# Designing a minibinder for a Streptomyces SseB N-terminal domain-containing protein

Target sequence: MEQSGSVLAERIAERRRGVGDPRALVGEMRRSVLLVPVSGGGLWSVRSGGVRWVCGFTDEEALARFAELRTGRDRPMEYAALLGARIVDEVVPSLDEPGGLAVDVATEDGSMFFPPVVGIVPDSAAVDAGVPRGGDARGR

Starting minibinder: PRLQVREERDPDDPRVRIRTVRWGSVVLERRVYEGVDEGDELKYYPRVEKFDLPLMDDRVRREFYREVFRQLGLSEESFEAFMRYAESQ

The predicted pose of the binder on its target:
């Protein structure tokens, strides 16, 4: 078995332990290729608490853990490989409701949720876009 | 949190079975199967349902997102604005 160590998975683990830099985590998510399940001719997603969660996986093992728990594990799960930045900058704004990115949800102590907020998704897709920020609150 | 899979009968209709995939307090998938009499046996067929996840208790949901925002280094202002949105859904 080839080791597929993911830099994103490492950044997630660091933040879950309370160390590392949260900006580095978000940056690494944007640079990472994620496997996104495809169902019914589109990217699979799930709605929870008013957020449409696109599910991305750092490698095929993480995807396989998820697929096994959903049933149908004898059938290959189709997926698209998408850069994290494309998911949050292009896929999420194309949804007709606020969307986020959930990474490695089937991995115990290795999952991370990227919610539809400023700094994660474009402001046009963020639910907190009207909240004042220091220098960012300027109306120039 | 661990993924859990549970199957149970609908208490109001014993020919209906419900399969739930849960991650901690978050329901990721809920499928409903309806039993159909095909001669001398009952066969189950899935209904097509949206994943209309049951909302967690407000306190549990708030604690879950508080930890998410902490891990991402997001501001308290962003957290409160997000929770106002989420709680209005």
């Amino acid at each position: 078995m080839e080791q597929s160590g993911s830099v994103l998975a490492e950044r997630i683990a660091e933040r879950r332990r309370g160390v590392g830099d949260p900006r580095a985590l978000v940056g690494e998510m944007r640079r990472s290729v994620l496997l996104v399940p495809v169902s019914g001719g589109g990217l699979w997603s799930v709605r929870s608490g008013g957020v449409r969660w696109v599910c991305g996986f750092t490698d095929e093992e993480a995807l396989a853990r998820f697929a096994e728990l959903r049933t149908g594990r004898d059938r290959p799960m189709e997926y698209a490989a998408l850069l994290g930045a494309r998911i949050v900058d292009e896929v999420v704004p194309s949804l007709d409701e606020p969307g986020g990115l959930a990474v490695d949800v089937a991995t115990e102590d290795g999952s991370m949720f990227f919610p539809p907020v400023v700094g994660i998704v474009p402001d046009s897709a963020a639910v907190d876009a009207g909240v004042p920020r220091g220098g960012d609150a300027r109306g120039r | 949190p661990r993924l859990q899979v549970r199957e149970e009968r609908d208490p109001d209709d014993p020919r209906v079975r419900i399969r739930t995939v849960r991650w901690g307090s978050v329901v990721l998938e809920r499928r409903v199967y309806e039993g159909v009499d095909e001669g001398d046996e009952l066969k189950y067929y899935p209904r097509v349902e949206k994943f209309d996840l049951p909302l967690m208790d407000d306190r549990v949901r708030r604690e879950f997102y508080r930890e998410v925002f902490r891990q991402l280094g997001l501001s308290e202002e962003s957290f409160e604005a997000f929770m106002r949105y989420a709680e209005s859904q």

All structures and binding effects described here are computational predictions, not measurements.

## Around the helices and the neighboring strands

What does R31→M + A81→S do to the starting binder? Predicted affinity is about the same, so neither replacement is kept. Binder R31 sits on a strand near the like-charged target R70, whereas methionine meets target L43 and L82 in a shifted pose. Serine in the second helix loosens the contact with target D128, and binder R2 loses its salt bridge to target E108. Gains and losses may cancel.

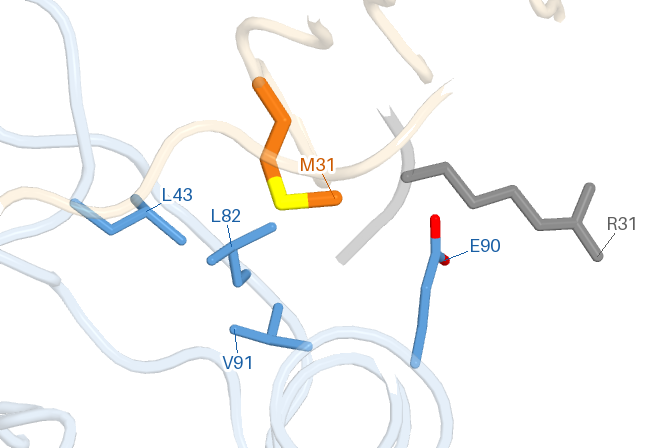
R31→M near target L43, L82, E90 and V91, with the old binder laid onto the new pose; the old side chain is gray, the new one orange and target residues blue. Throughout, dashed lines are the polar contacts of just the one model drawn; the discussion ignores those that don't recur across predictions.

How does V5→G + L74→N fare? It ranks worse. Binder strand position 5 only grazes target L69 with either residue. Loop residue L74, however, rests against target V117 and I120, while asparagine hardly reaches the surface. A small polar side chain probably suits this hydrophobic patch poorly.

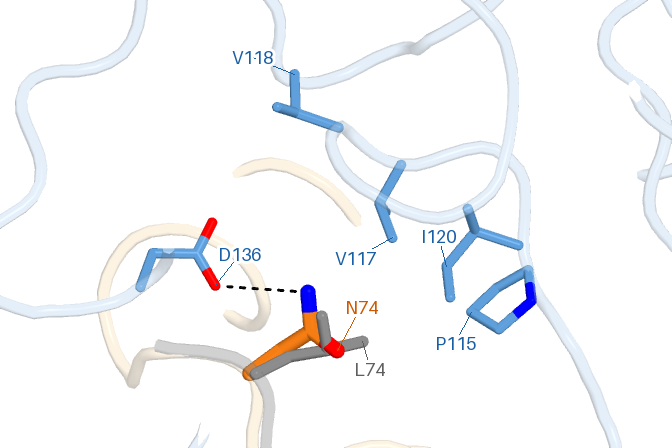
L74→N near target P115, V117, V118 and I120.

What follows from W23→Y + F69→V? The result is a large predicted loss. Binder strand residue W23 lies against target F113, and tyrosine gives up that contact. In the first helix, F69 covers target P115 and V117, while valine holds no lasting contact. The pose moves, and either replacement could be responsible.

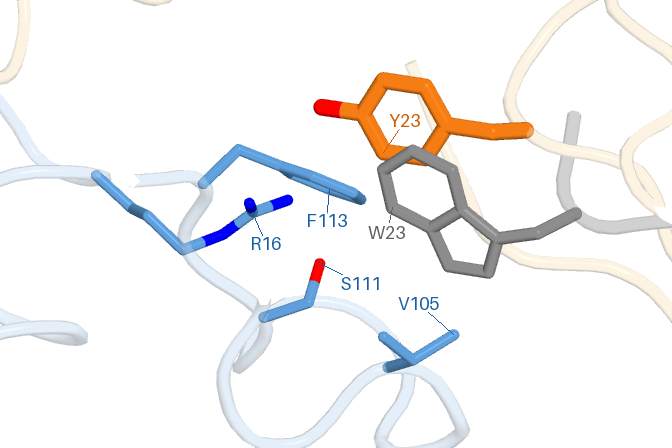
W23→Y near target R16, V105, S111 and F113.

How does L72→Y + A81→M compare? Predicted affinity is lower. Binder L72, in the first helix, nestles among target L25, M112, F114 and P115. Tyrosine reaches further and hydrogen-bonds to the backbone of target F113, and methionine adds target G130 and V131. Yet the pose shifts and binder F69 leaves target P115, so the extra bulk may displace the helix.

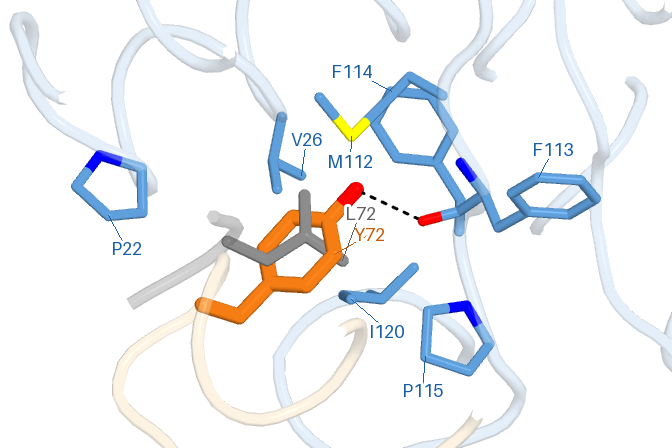
L72→Y near target V26, M112, F113, F114 and P115.

What happens with F64→L + F69→L in the first helix? This variant ranks far worse, and no reliable pose emerges. The original rings cover target F113 (from position 64) and P115 and V117 (from position 69). Leucine is also hydrophobic but may lack the breadth to replace them.

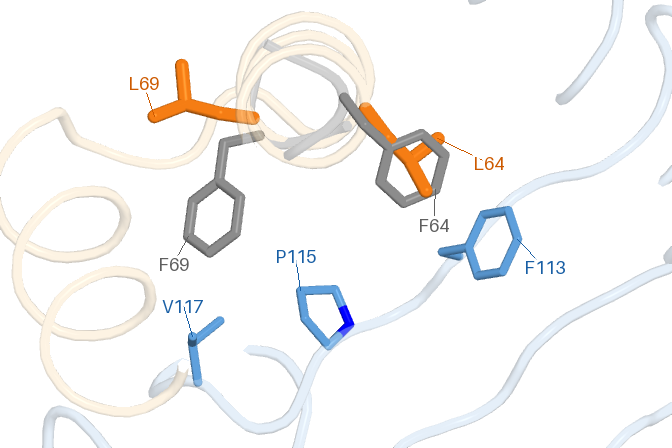
F64→L + F69→L near target F113, P115 and V117.

Does L53→F + A81→M change the ranking? It stays about level, and the starting binder remains the best design so far. Binder strand residue L53 only brushes target S48, whereas phenylalanine reaches target V46 in a shifted pose. Methionine meets target D128, as alanine does. Both positions seem to tolerate added size without profiting.

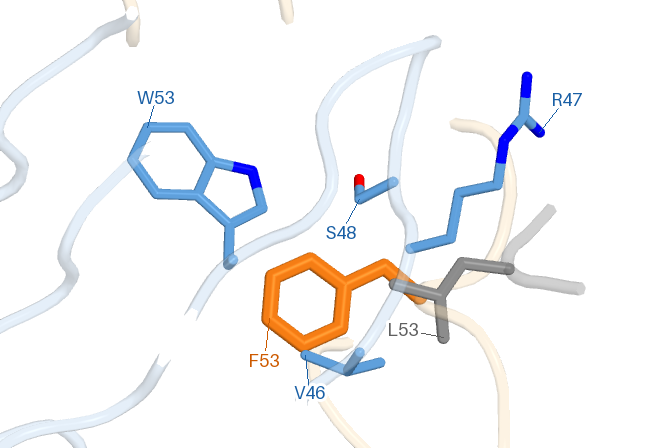
L53→F near target V46, R47, S48 and W53.

What about E29→Y + F69→L? Predicted affinity is far lower, with no dependable placement of the binder. Tyrosine cannot form the salt bridge that binder strand residue E29 makes with target R70. F69→L also features in the earlier variant without a reliable pose, which casts suspicion on it without isolating it.

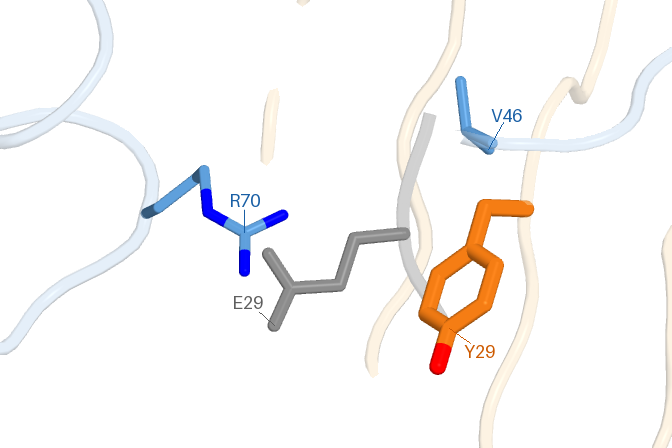
E29→Y near target V46 and R70, with the variant laid onto the earlier design's pose.

Where does L53→W + F69→Y land? It ranks worse. The new tryptophan engages target V46 and S48, but tyrosine only skims target P115 and V117, and binder L74 loses target V117 and I120. The added hydroxyl may fit this nonpolar patch badly.

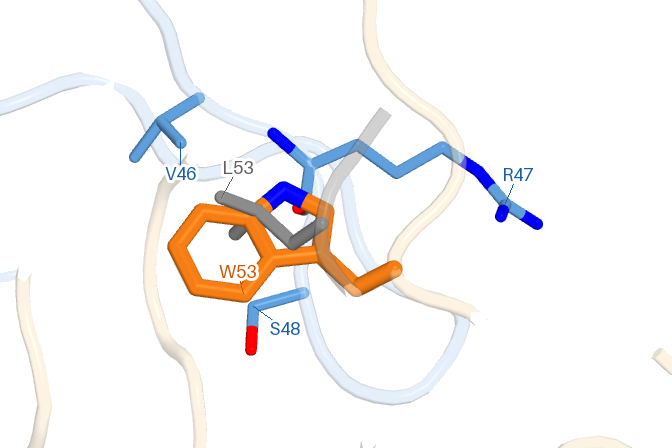
L53→W near target V46, R47 and S48.

What is the effect of R19→K + L72→F? It brings a predicted loss. On the binder's second strand, lysine touches target L69 but lacks arginine's hydrogen bond to that backbone. Phenylalanine, like tyrosine before it, spreads to target V26, F113 and I120 while the pose shifts. Both results suggest that leucine fits the pocket better, although neither ring is tested alone.

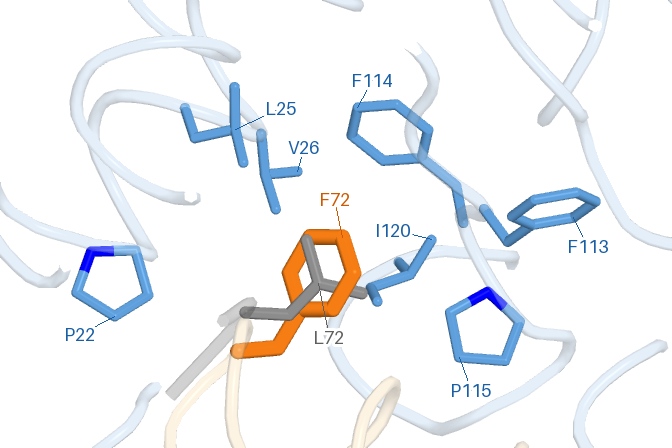
L72→F near target L25, V26, F113, F114 and P115.

How does the binder respond to R19→M + F82→S? It ranks far worse. Methionine loses the hydrogen bond to target L69. Binder F82, in the second helix, sits among target V51, P116, V117 and V127, a hydrophobic cluster that serine scarcely reaches. Leaving it uncovered is a plausible cause.

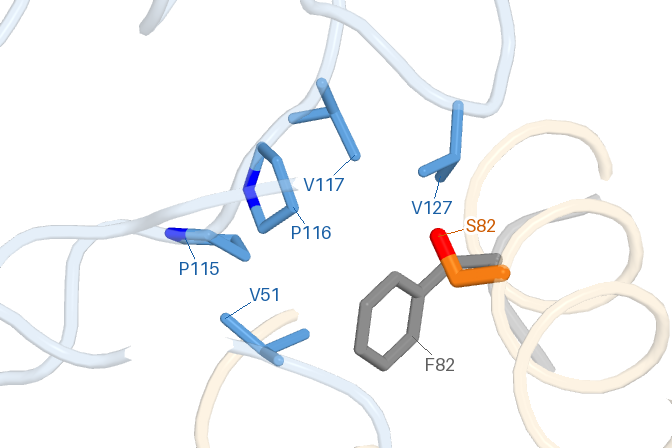
F82→S near target V51, P116, V117 and V127.

## The strands and flanking loops

What comes of W23→R + L53→I? Predicted affinity is higher, and this becomes the best design so far. Arginine gives up target F113 and finds no steady partner, while isoleucine meets target R70. The pose shifts: binder R47 forms a backbone hydrogen bond with target L43, and binder V48 reaches target L95. Similar contacts appear with R31→M + A81→S without a gain, so they do not fully explain this one.

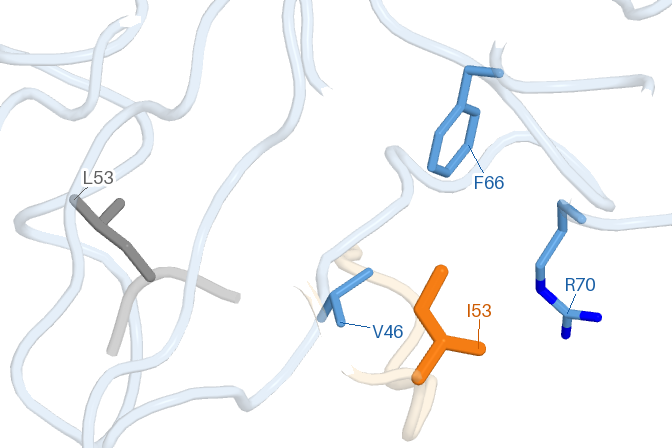
L53→I near target V46, F66 and R70, with the old binder laid onto the new pose.

On this new background, what does M56→I + F64→H do? The ranking is essentially unchanged, and the pair is not kept. In the binder loop, isoleucine retains methionine's contacts with target G49 and F113 and adds a backbone hydrogen bond to target S48. Histidine still meets target F113, suggesting that another flat ring can serve at position 64.

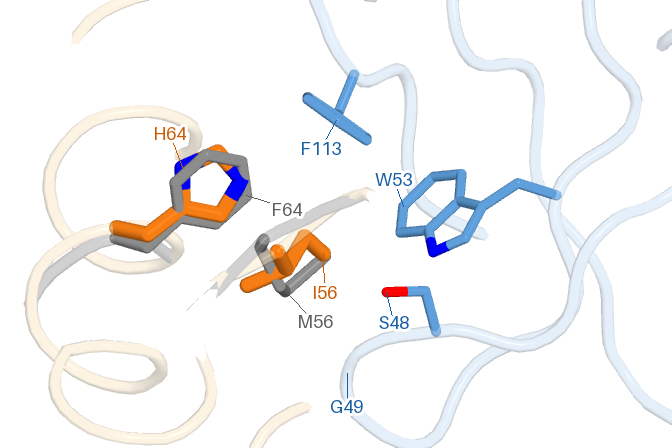
M56→I + F64→H near target S48, G49, W53 and F113.

Does V68→I + G73→V make a difference? Predicted affinity hardly moves, so neither is carried forward. Binder helix position 68 meets target F113 either way. Valine in the following loop gains target P22, but binder R70 and Q71 lose contacts with target R15, perhaps offsetting it.

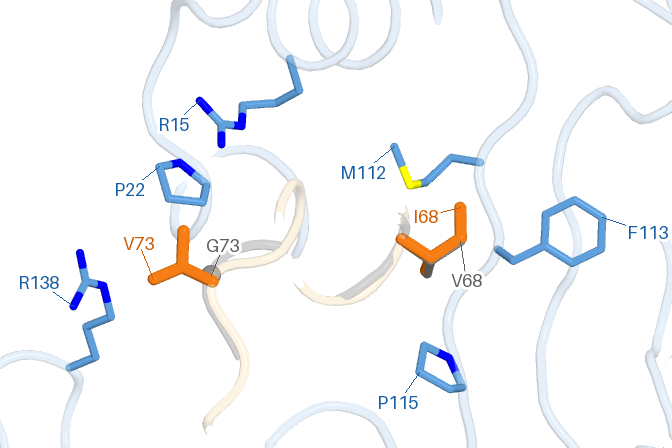
V68→I + G73→V near target R15, P22, M112, F113 and P115.

How do the loop replacements D58→S + Q89→P perform? They give a predicted loss. Serine drops a faint contact with target G49, and proline at the binder's end loses glutamine's contact with target G50. The pose shifts, separating binder R47 from target L43 and binder V48 from target L95, which may matter more than the local changes.

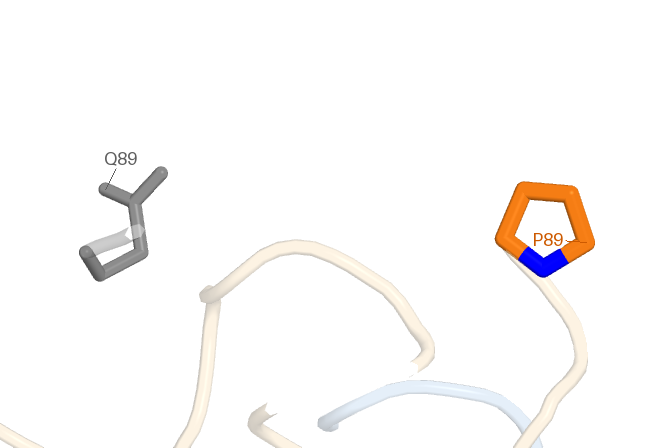
Q89→P, with the old binder laid onto the new pose and no target residue close enough to draw.

What does V27→T + E49→Q do on the third and fourth strands? This variant ranks far better and becomes the best design so far. Binder V27 has no stable contact, whereas threonine meets target P76 and pairs backbones with target M77. Glutamine keeps glutamate's backbone pairing with target L43 and S45 and adds a hydrogen bond to the backbone of target S39. Binder R19, V21 and R23 also engage target E60 and E61. Pairing along both strands may explain the gain, but neither replacement can be credited alone.

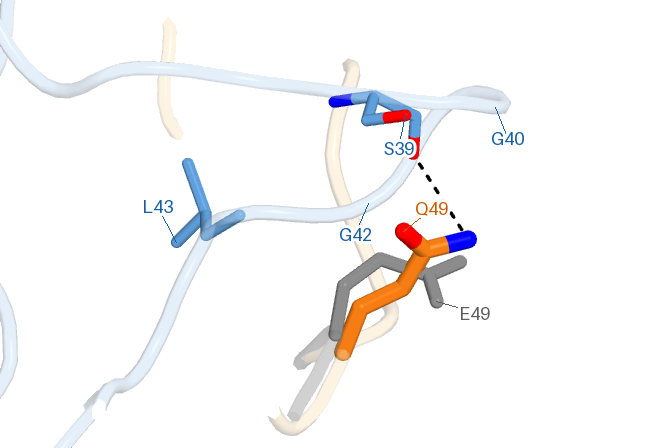
E49→Q near target S39, G40, G42 and L43.

What is the outcome of L28→Q + Y65→N? The predicted loss is large. Binder strand residue L28 lies against target E60, L63, A64 and Y79; glutamine hydrogen-bonds to the E60 backbone but loses Y79. In the first helix, Y65 contacts target W53 and hydrogen-bonds to the backbone of target G49, while asparagine does neither. Binder L55 and M56 also lose contacts, so the polar replacements probably undo useful packing.

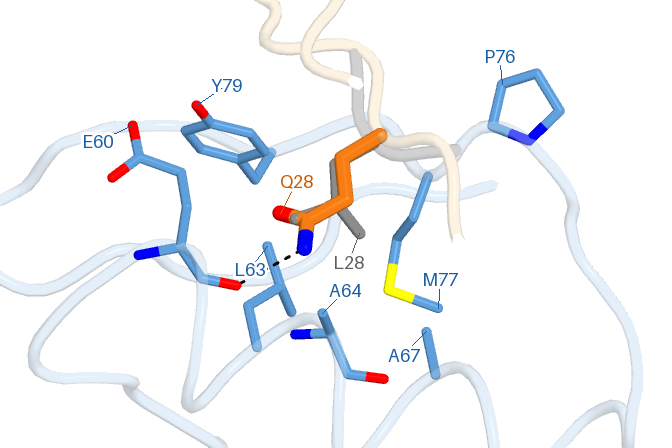
L28→Q near target E60, L63, A64 and Y79.

## The whole interface

The overall best design carries W23→R + V27→T + E49→Q + L53→I. It ranks far better than the start and has a confidently predicted interface.

Final minibinder: PRLQVREERDPDDPRVRIRTVRRGSVTLERRVYEGVDEGDELKYYPRVQKFDIPLMDDRVRREFYREVFRQLGLSEESFEAFMRYAESQ

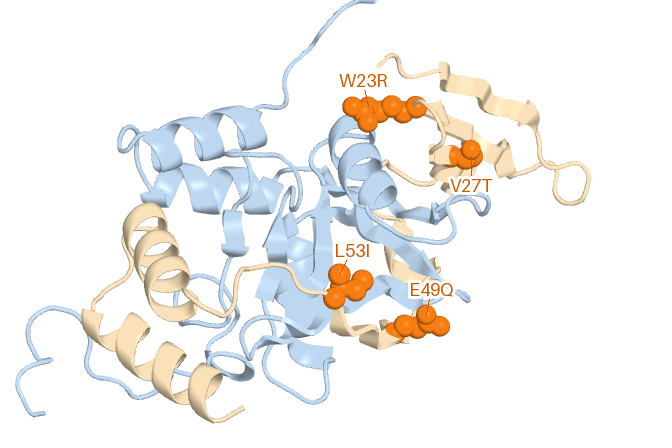
The final complex, with the target pale blue, the binder pale orange and side chains that differ from the start as orange spheres.

Because every variant pairs two replacements, preferences at single positions are inferences. The predictions favor hydrophobic coverage of the target's M112–V117 stretch and its surroundings: binder F69 over P115 and V117, leucines at 72 and 74, F82 beside V51 and V127, and a ring at 64 against F113. They also favor binder Y65 against target W53 and binder L28 against target L63 and Y79.

Along the strands, the favored design pairs binder residues 27–29 with target M77 and Y79, and binder residues 47–51 with target L43–R47. It has neutral polar side chains at 27 and 49, isoleucine at 53, and arginines at 19 and 23 facing target E60, E61 and E68.

The predictions argue against replacing F69, putting an aromatic ring at 72, or placing smaller or more polar residues at 28, 65, 74 and 82. Extra contacts from a bulkier side chain do not by themselves raise predicted affinity.